The target was a BrnT family toxin from Cyanophyceae.

Target sequence: MTIFMQFREFDWDQSKRYSNIEKHRIDFAAVPPIFDGHCLIREDNRQDYQEIRMCLLGQLNGIICYVVYTIRGETCRLISARRANERERRKYQESIPQDGDC

Starting nanobody (VHH) binder, numbered sequentially along the chain: EVQLLESGGGEVQPGGSLRLSCAASGFTFSDYPMSWYRQAPGKQREWVSTINLDAWTDYAESVKGRFTISRDNAKNTLYLQMSSLRAEDTAVYYCARLPMTDKWYIVGEDPVWGQGTLVTVKP

The two are predicted to dock like this:
């Protein structure tokens, strides 16, 4: 079927949560709502990962963020979350439908 | 402009076979995952099969083993080979271009749809 994001739960490694706050100033606990809005996703195939990682661009409290996660059954495991760079923001903004185009 | 034109539908006996084609134009065909959907009278449109950019394929459980999706990027054409057809396969079949931007899938956007081709499996 088409790629859909229907998760019952979110989890993460607590040490990665704390390092992500220190490094990127984003708490994983605040990230889940990003999945409820307009977002872009793709499969991350850059490395020999044991499980498939997904990349997401979405909006969180007015800020475009880049999120890496994996899927374990109905659970979304958050790996990292950071603000999008300029190129990523442009890609996200270009994907938003214009009201007059509808 | 984007156009998807399905063909190959028709009437067939149970157990028979048909091959559907979808001629695509107005976009770079090889950059998009493509799908077949179908809609029986009085039913919601349902997913049938998807083929990815890397030729990875997936199928609805109801058609696994009977249907084969394929694509020819040189001809900008998507195919659905249908075998062992049953009465419940009667539907209008739609070619669909999945919503992508620069190889990212756009969640919540509808595919671009073709006009459909009717497949009727006689009881």

All structures and binding effects described here were predicted by computation rather than measured in a laboratory.

Candidate 1 carried the binder mutations Y105A and I106V and was predicted to underperform the baseline (the best design so far, here the starting nanobody). In CDR3, Y105 had rested against target I41 and shared a backbone hydrogen bond with it, while I106 had touched target L40 and S95. Both mutations trimmed side chains, which plausibly cost hydrophobic packing, but the candidate could not be placed reliably on the target.

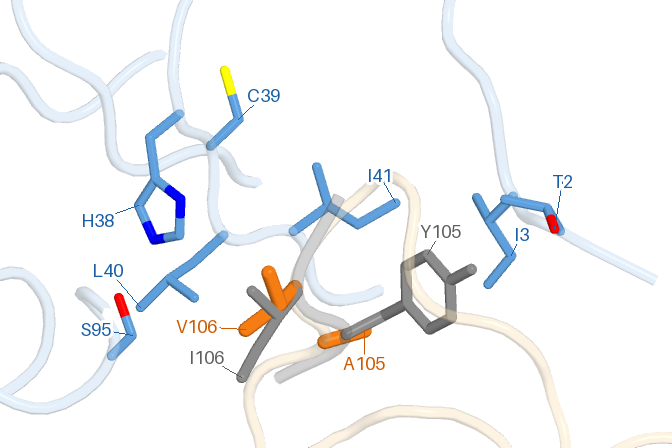
Y105A and I106V near target L40, I41 and S95, with old side chains in gray, new ones in orange and target residues in blue. These views use one predicted model apiece and draw its polar contacts as dashes; the text counts only contacts that most of the models share.

With Y105T and E109Y, the predicted affinity of candidate 2 fell. Threonine removed the ring that had covered target I41, and tyrosine added bulk at a CDR3 position that had only grazed target H38 and P97. No dependable binding mode emerged, so the effects could not be traced to new contacts.

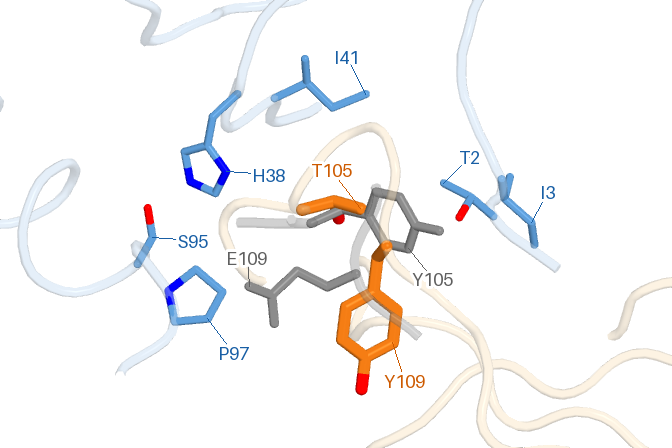
Y105T and E109Y beside target H38, I41 and P97.

In candidate 3, the K103R and Y105W variant, the modelled interaction was weakened. Arginine kept the positive charge of K103, a CDR3 residue that had scarcely reached target R42, and tryptophan kept position 105 aromatic. The larger side chains may have fitted poorly, though the structure was too uncertain to tell.

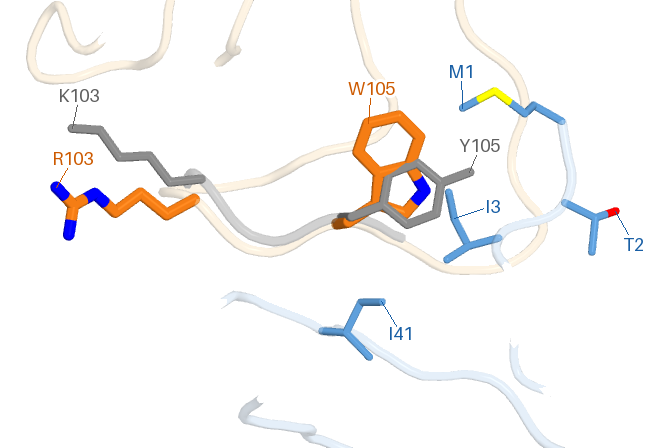
K103R and Y105W with target M1, T2, I3 and I41.

After D102T and Y105K, candidate 4 was expected to hold the target more loosely than the baseline. D102 in CDR3 had formed a salt bridge with target K91, which neutral threonine could not reproduce, and lysine replaced the ring beside hydrophobic target I41 with a flexible, charged chain. Either could have hurt, and no trustworthy pose was available to inspect.

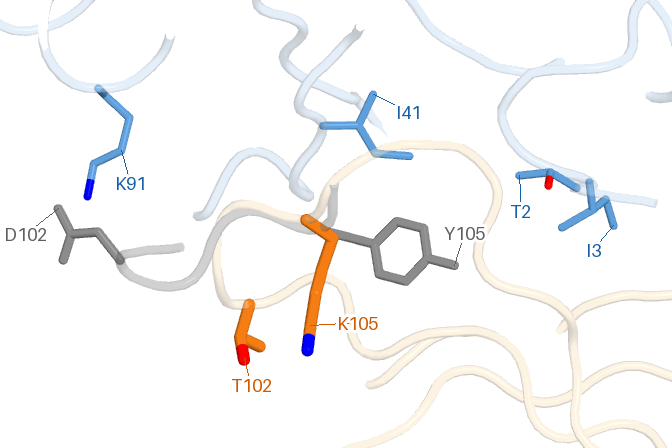
D102T and Y105K alongside target I41 and K91.

Candidate 5, the D102E, V107W and E109I mutant, was predicted to bind less avidly. V107 in CDR3 had sat among target M5, C39 and I41, with a backbone hydrogen bond to C39, and tryptophan may have been too bulky there. Glutamate kept the charge at binder position 102, and position 109 had been peripheral. The new contacts were unresolved.

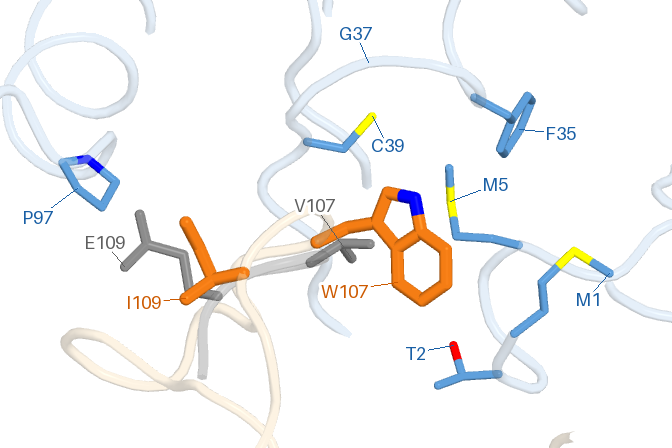
V107W and E109I near target M5, F35, C39 and P97.

Candidate 6 combined D58E with Y105E and ranked below the baseline in predicted binding. D58 in CDR2 had only brushed target M1, and glutamate preserved its charge. Replacing the ring against target I41 with a carboxylate seemed the harsher change, since charges are costly to bury, but no reliable complex backed this inference.

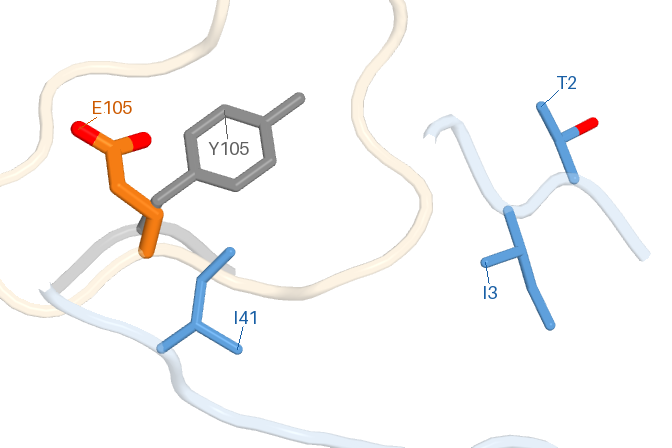
Y105E with target T2, I3 and I41.

With D58G and T101D, computed affinity dropped for candidate 7. Glycine removed a side chain that had made little contact, though it may also have loosened CDR2. T101 in CDR3 had leaned on target L40, a nonpolar partner ill suited to aspartate. Where this candidate sat on the target remained unclear.

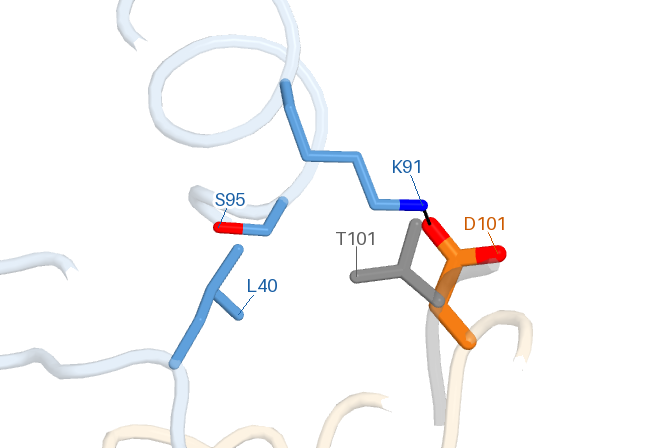
T101D beside target L40, K91 and S95.

In candidate 8, carrying D102Y and E109D, the predicted interaction was weaker. Tyrosine gave up the charge that had paired with target K91, whereas E109D merely shortened an acid at the rim. Loss of the salt bridge was a reasonable explanation, although the candidate had no convincing pose of its own.

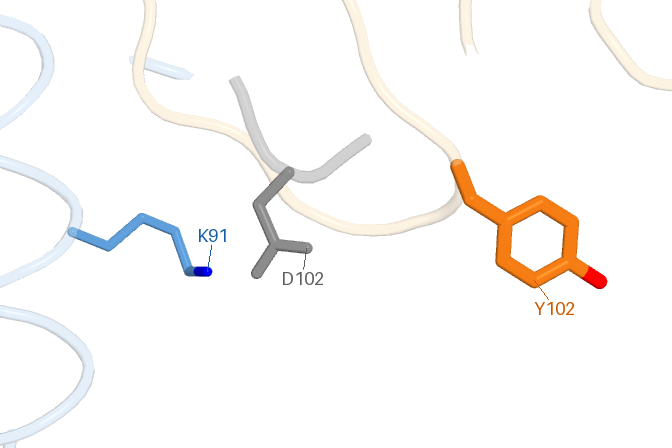
D102Y and target K91, with the variant laid onto the earlier design's pose.

After T101S, D102Y and I106M, candidate 9 was modelled as gripping the target less tightly, so the starting nanobody remained the baseline. The acid facing target K91 was again removed, and two side chains that had touched target L40 changed shape. The geometry was too doubtful to show which change mattered.

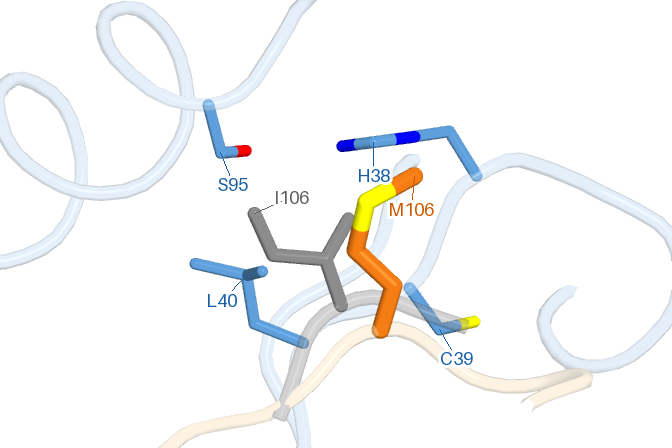
I106M near target H38, C39, L40 and S95.

Candidate 10, the D58F and K103G mutant, was expected to bind more avidly and became the baseline. Where D58 had hardly met the target, F58 packed against target I3, F4 and I52, suggesting that an aromatic ring suited this hydrophobic patch. G103, like the lysine before it, only skimmed target R42, but it may have helped by relaxing the loop. Binder Y105 also gained packing and a hydrogen bond with target E43.

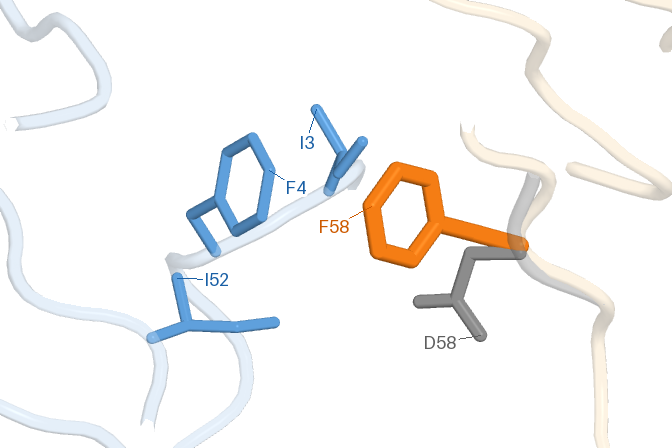
D58F with target I3, F4 and I52, the old binder laid onto the new pose.

Candidate 11 added N52T and Y105I and was predicted to outperform the baseline, so both were carried forward. In CDR2, T52 kept the hydrogen bond to target E43 and added contact with target F4, as befits a side chain with both a hydroxyl and a methyl group. I105 retained packing on target F4 and I41 and the backbone bond to the latter, but lost target R42 and E43. Elsewhere, binder T50 reached target F4, binder T101 left target L40, and binder D54 approached the like-charged target E43. Better coverage of target F4 may have outweighed the costs.

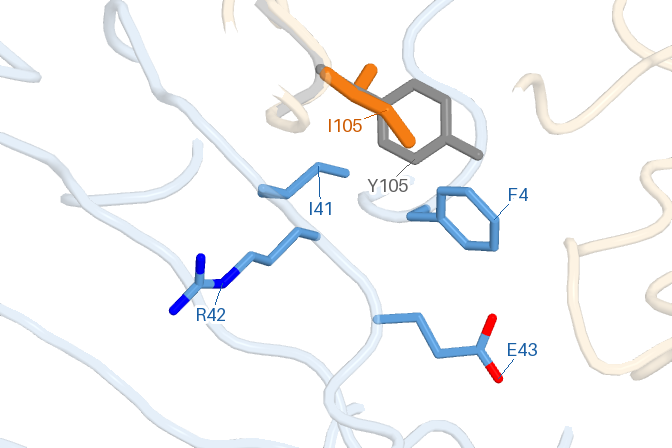
Y105I beside target F4, I41, R42 and E43.

With P33W, W56N and I105Y, predicted affinity rose sharply, and candidate 12 became the baseline. P33 in CDR1 had made no steady contact, whereas W33 spread across target F4, I41, R42 and M54. In CDR2, N56 kept a hydrogen bond to target E43 and contact with target I52 while giving up target Q50 and E51. The restored Y105 had the same partners as the isoleucine. Framework residues Q44 and W47 also gained hydrogen bonds to the backbone of target M1 and T2, respectively. The broad indole of W33 was the likeliest source of the gain, though it was not tested alone.

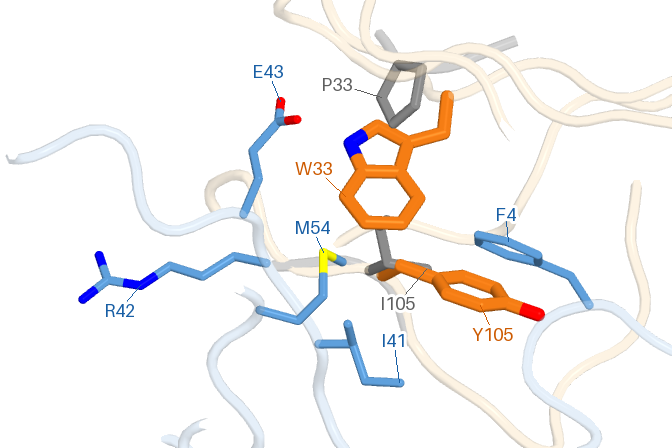
P33W and I105Y among target F4, I41, R42 and M54.

In candidate 13, the D54L and V107K variant, the modelled interaction was strengthened, and both mutations were kept. D54 in CDR2 had held a negative charge close to target E43. Leucine removed that charge, kept the backbone hydrogen bond to the same residue, and traded a hydrogen bond with target N45 for packing. K107 preserved the backbone bond to target C39, laid its long chain along target I3, M5 and I41, and added a hydrogen bond to the backbone of target F35. Both the relief of repulsion and the extra reach could have contributed.

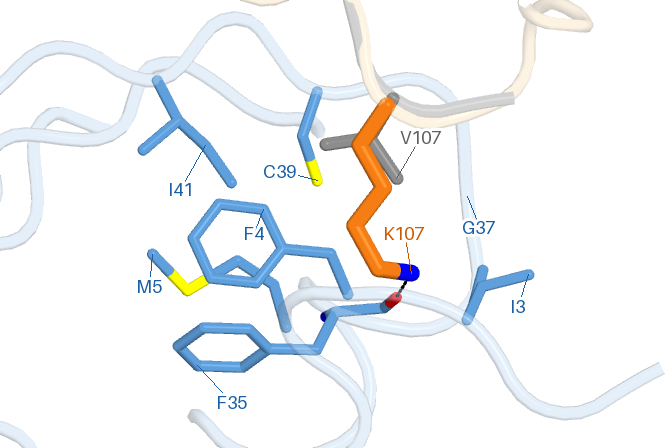
V107K with target I3, M5, F35, C39 and I41.

After N56W and K107I, candidate 14 was predicted to hold on more loosely than the baseline and was set aside. W56 still touched target I52 but lacked the hydrogen bond to target E43, although tryptophan had made one in an earlier design. I107 kept the backbone bond to target C39 and packed locally, yet reached neither target I3 nor the backbone of target F35. The more hydrophobic side chains apparently did not repay these losses.

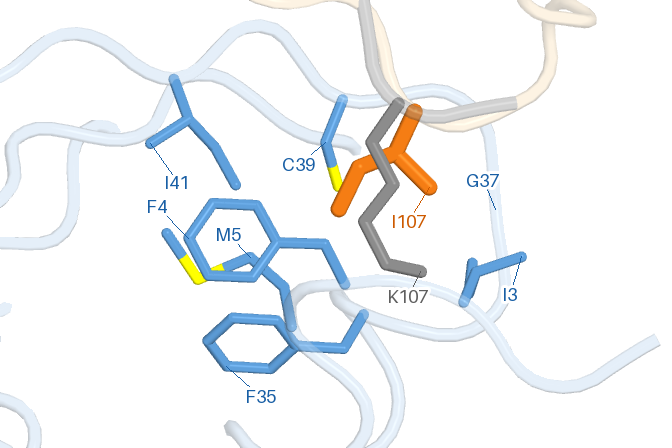
K107I near target I3, M5, F35 and C39.

Candidate 15, the L54R, N56D and T101I mutant, was expected to bind about as well as the baseline, which was retained. R54 hydrogen-bonded to the backbone of target D44, while the backbone bond to target E43 disappeared. D56 exchanged its hydrogen bond with target E43 for packing that brought like charges together. I101, unlike the threonine, packed against target L40, E94 and S95. Gains and losses may have cancelled.

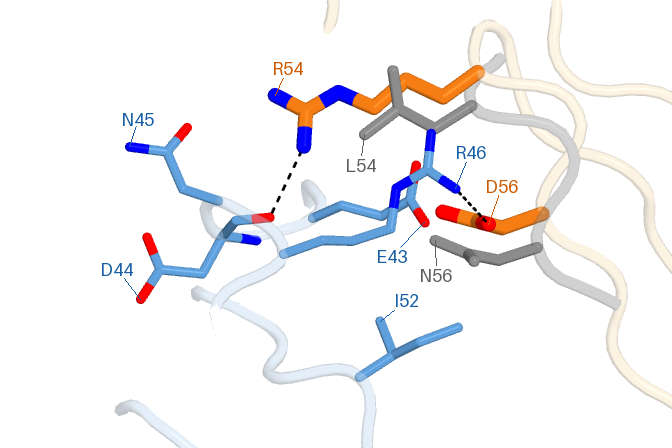
L54R and N56D beside target E43, D44, N45 and I52.

Candidate 16 paired Y105I with K107P and fell far short of the baseline in predicted binding. Proline, which has no amide hydrogen, lost the backbone bond to target C39, along with lysine's contacts to target I3, M5 and F35. I105 stayed on target I41 but left target F4. Because isoleucine at 105 had been part of an earlier improvement, broken backbone pairing at 107 was the more probable cause.

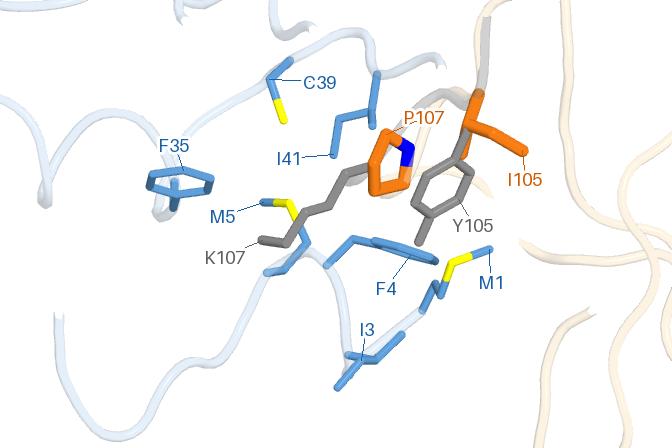
Y105I and K107P with target F4, F35, C39 and I41.

With F58T, W104R and Y105N, the computed affinity of candidate 17 fell steeply. In the baseline, F58 had touched target F4 and I71, and Y105 had covered target F4 and I41. W104 in CDR3 had nestled among target L40, I41, R42, C55, L57 and K91, a hydrophobic site with basic neighbours that probably disfavored arginine. With all three rings replaced by polar groups, no credible complex was obtained.

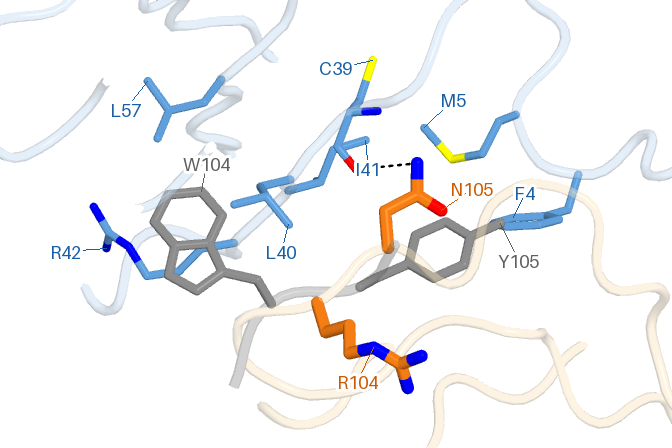
W104R and Y105N near target F4, L40, I41, R42 and L57.

In candidate 18, the W104N and Y105S variant, the predicted interaction was greatly weakened. Neither new residue kept a steady contact, and even the backbone bond to target I41 vanished. Framework Y37 also lost target I3 and F4. As binder F58 was retained this time, the result suggested that the two CDR3 aromatics together anchored the wider interface.

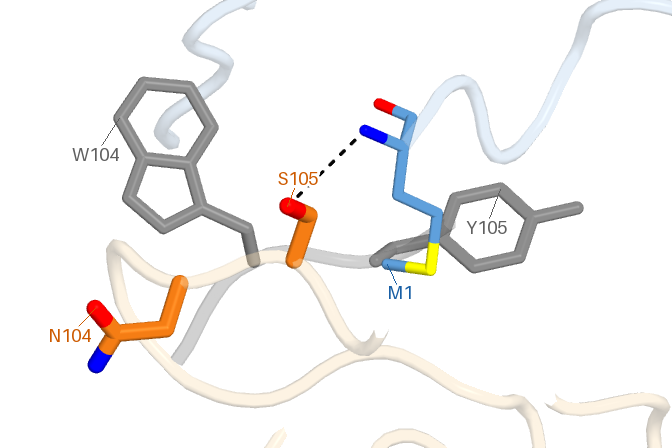
W104N and Y105S with target M1, the old binder laid onto the new pose.

The best design overall was candidate 13, predicted to bind far better than the starting nanobody and with a confidently modelled interface. It carried P33W, N52T, D54L, W56N, D58F, K103G and V107K, with position 105 back at tyrosine.

Final sequence: EVQLLESGGGEVQPGGSLRLSCAASGFTFSDYWMSWYRQAPGKQREWVSTITLLANTFYAESVKGRFTISRDNAKNTLYLQMSSLRAEDTAVYYCARLPMTDGWYIKGEDPVWGQGTLVTVKP

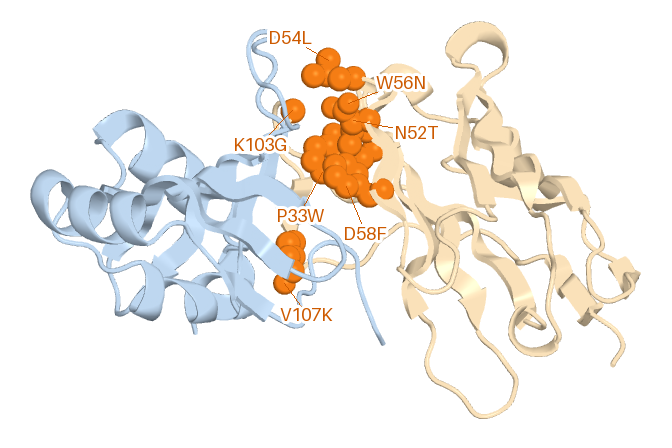
The whole final complex, with the target in pale blue, the binder in pale orange and side chains that differ from the start as orange spheres.

Overall, the predictions favored a binder whose CDR3 paired its backbone with the target strand at C39 and I41 and covered the hydrophobic surface around it. The preferred arrangement had a large aromatic at binder position 104, tyrosine at 105 (isoleucine served in one setting), isoleucine at 106 against target L40, and an acid at 102 facing target K91. At binder position 107, lysine offered both nonpolar packing and a polar tip within reach of the target F35 backbone.

Outside CDR3, the predictions favored aromatics at binder positions 33 and 58 around target F4. Near target E43 they favored uncharged residues, with small hydrogen-bonding side chains at binder positions 52 and 56 and leucine at 54. Framework residues including Y37, Q44 and W47 held the target's N-terminal segment.

The changes to avoid in the binder were proline at 107, small or polar replacements at 104 and 105, loss of the charge at 102 and, more tentatively, acids beside target E43. Every candidate combined mutations, so these preferences for single positions remained inferences.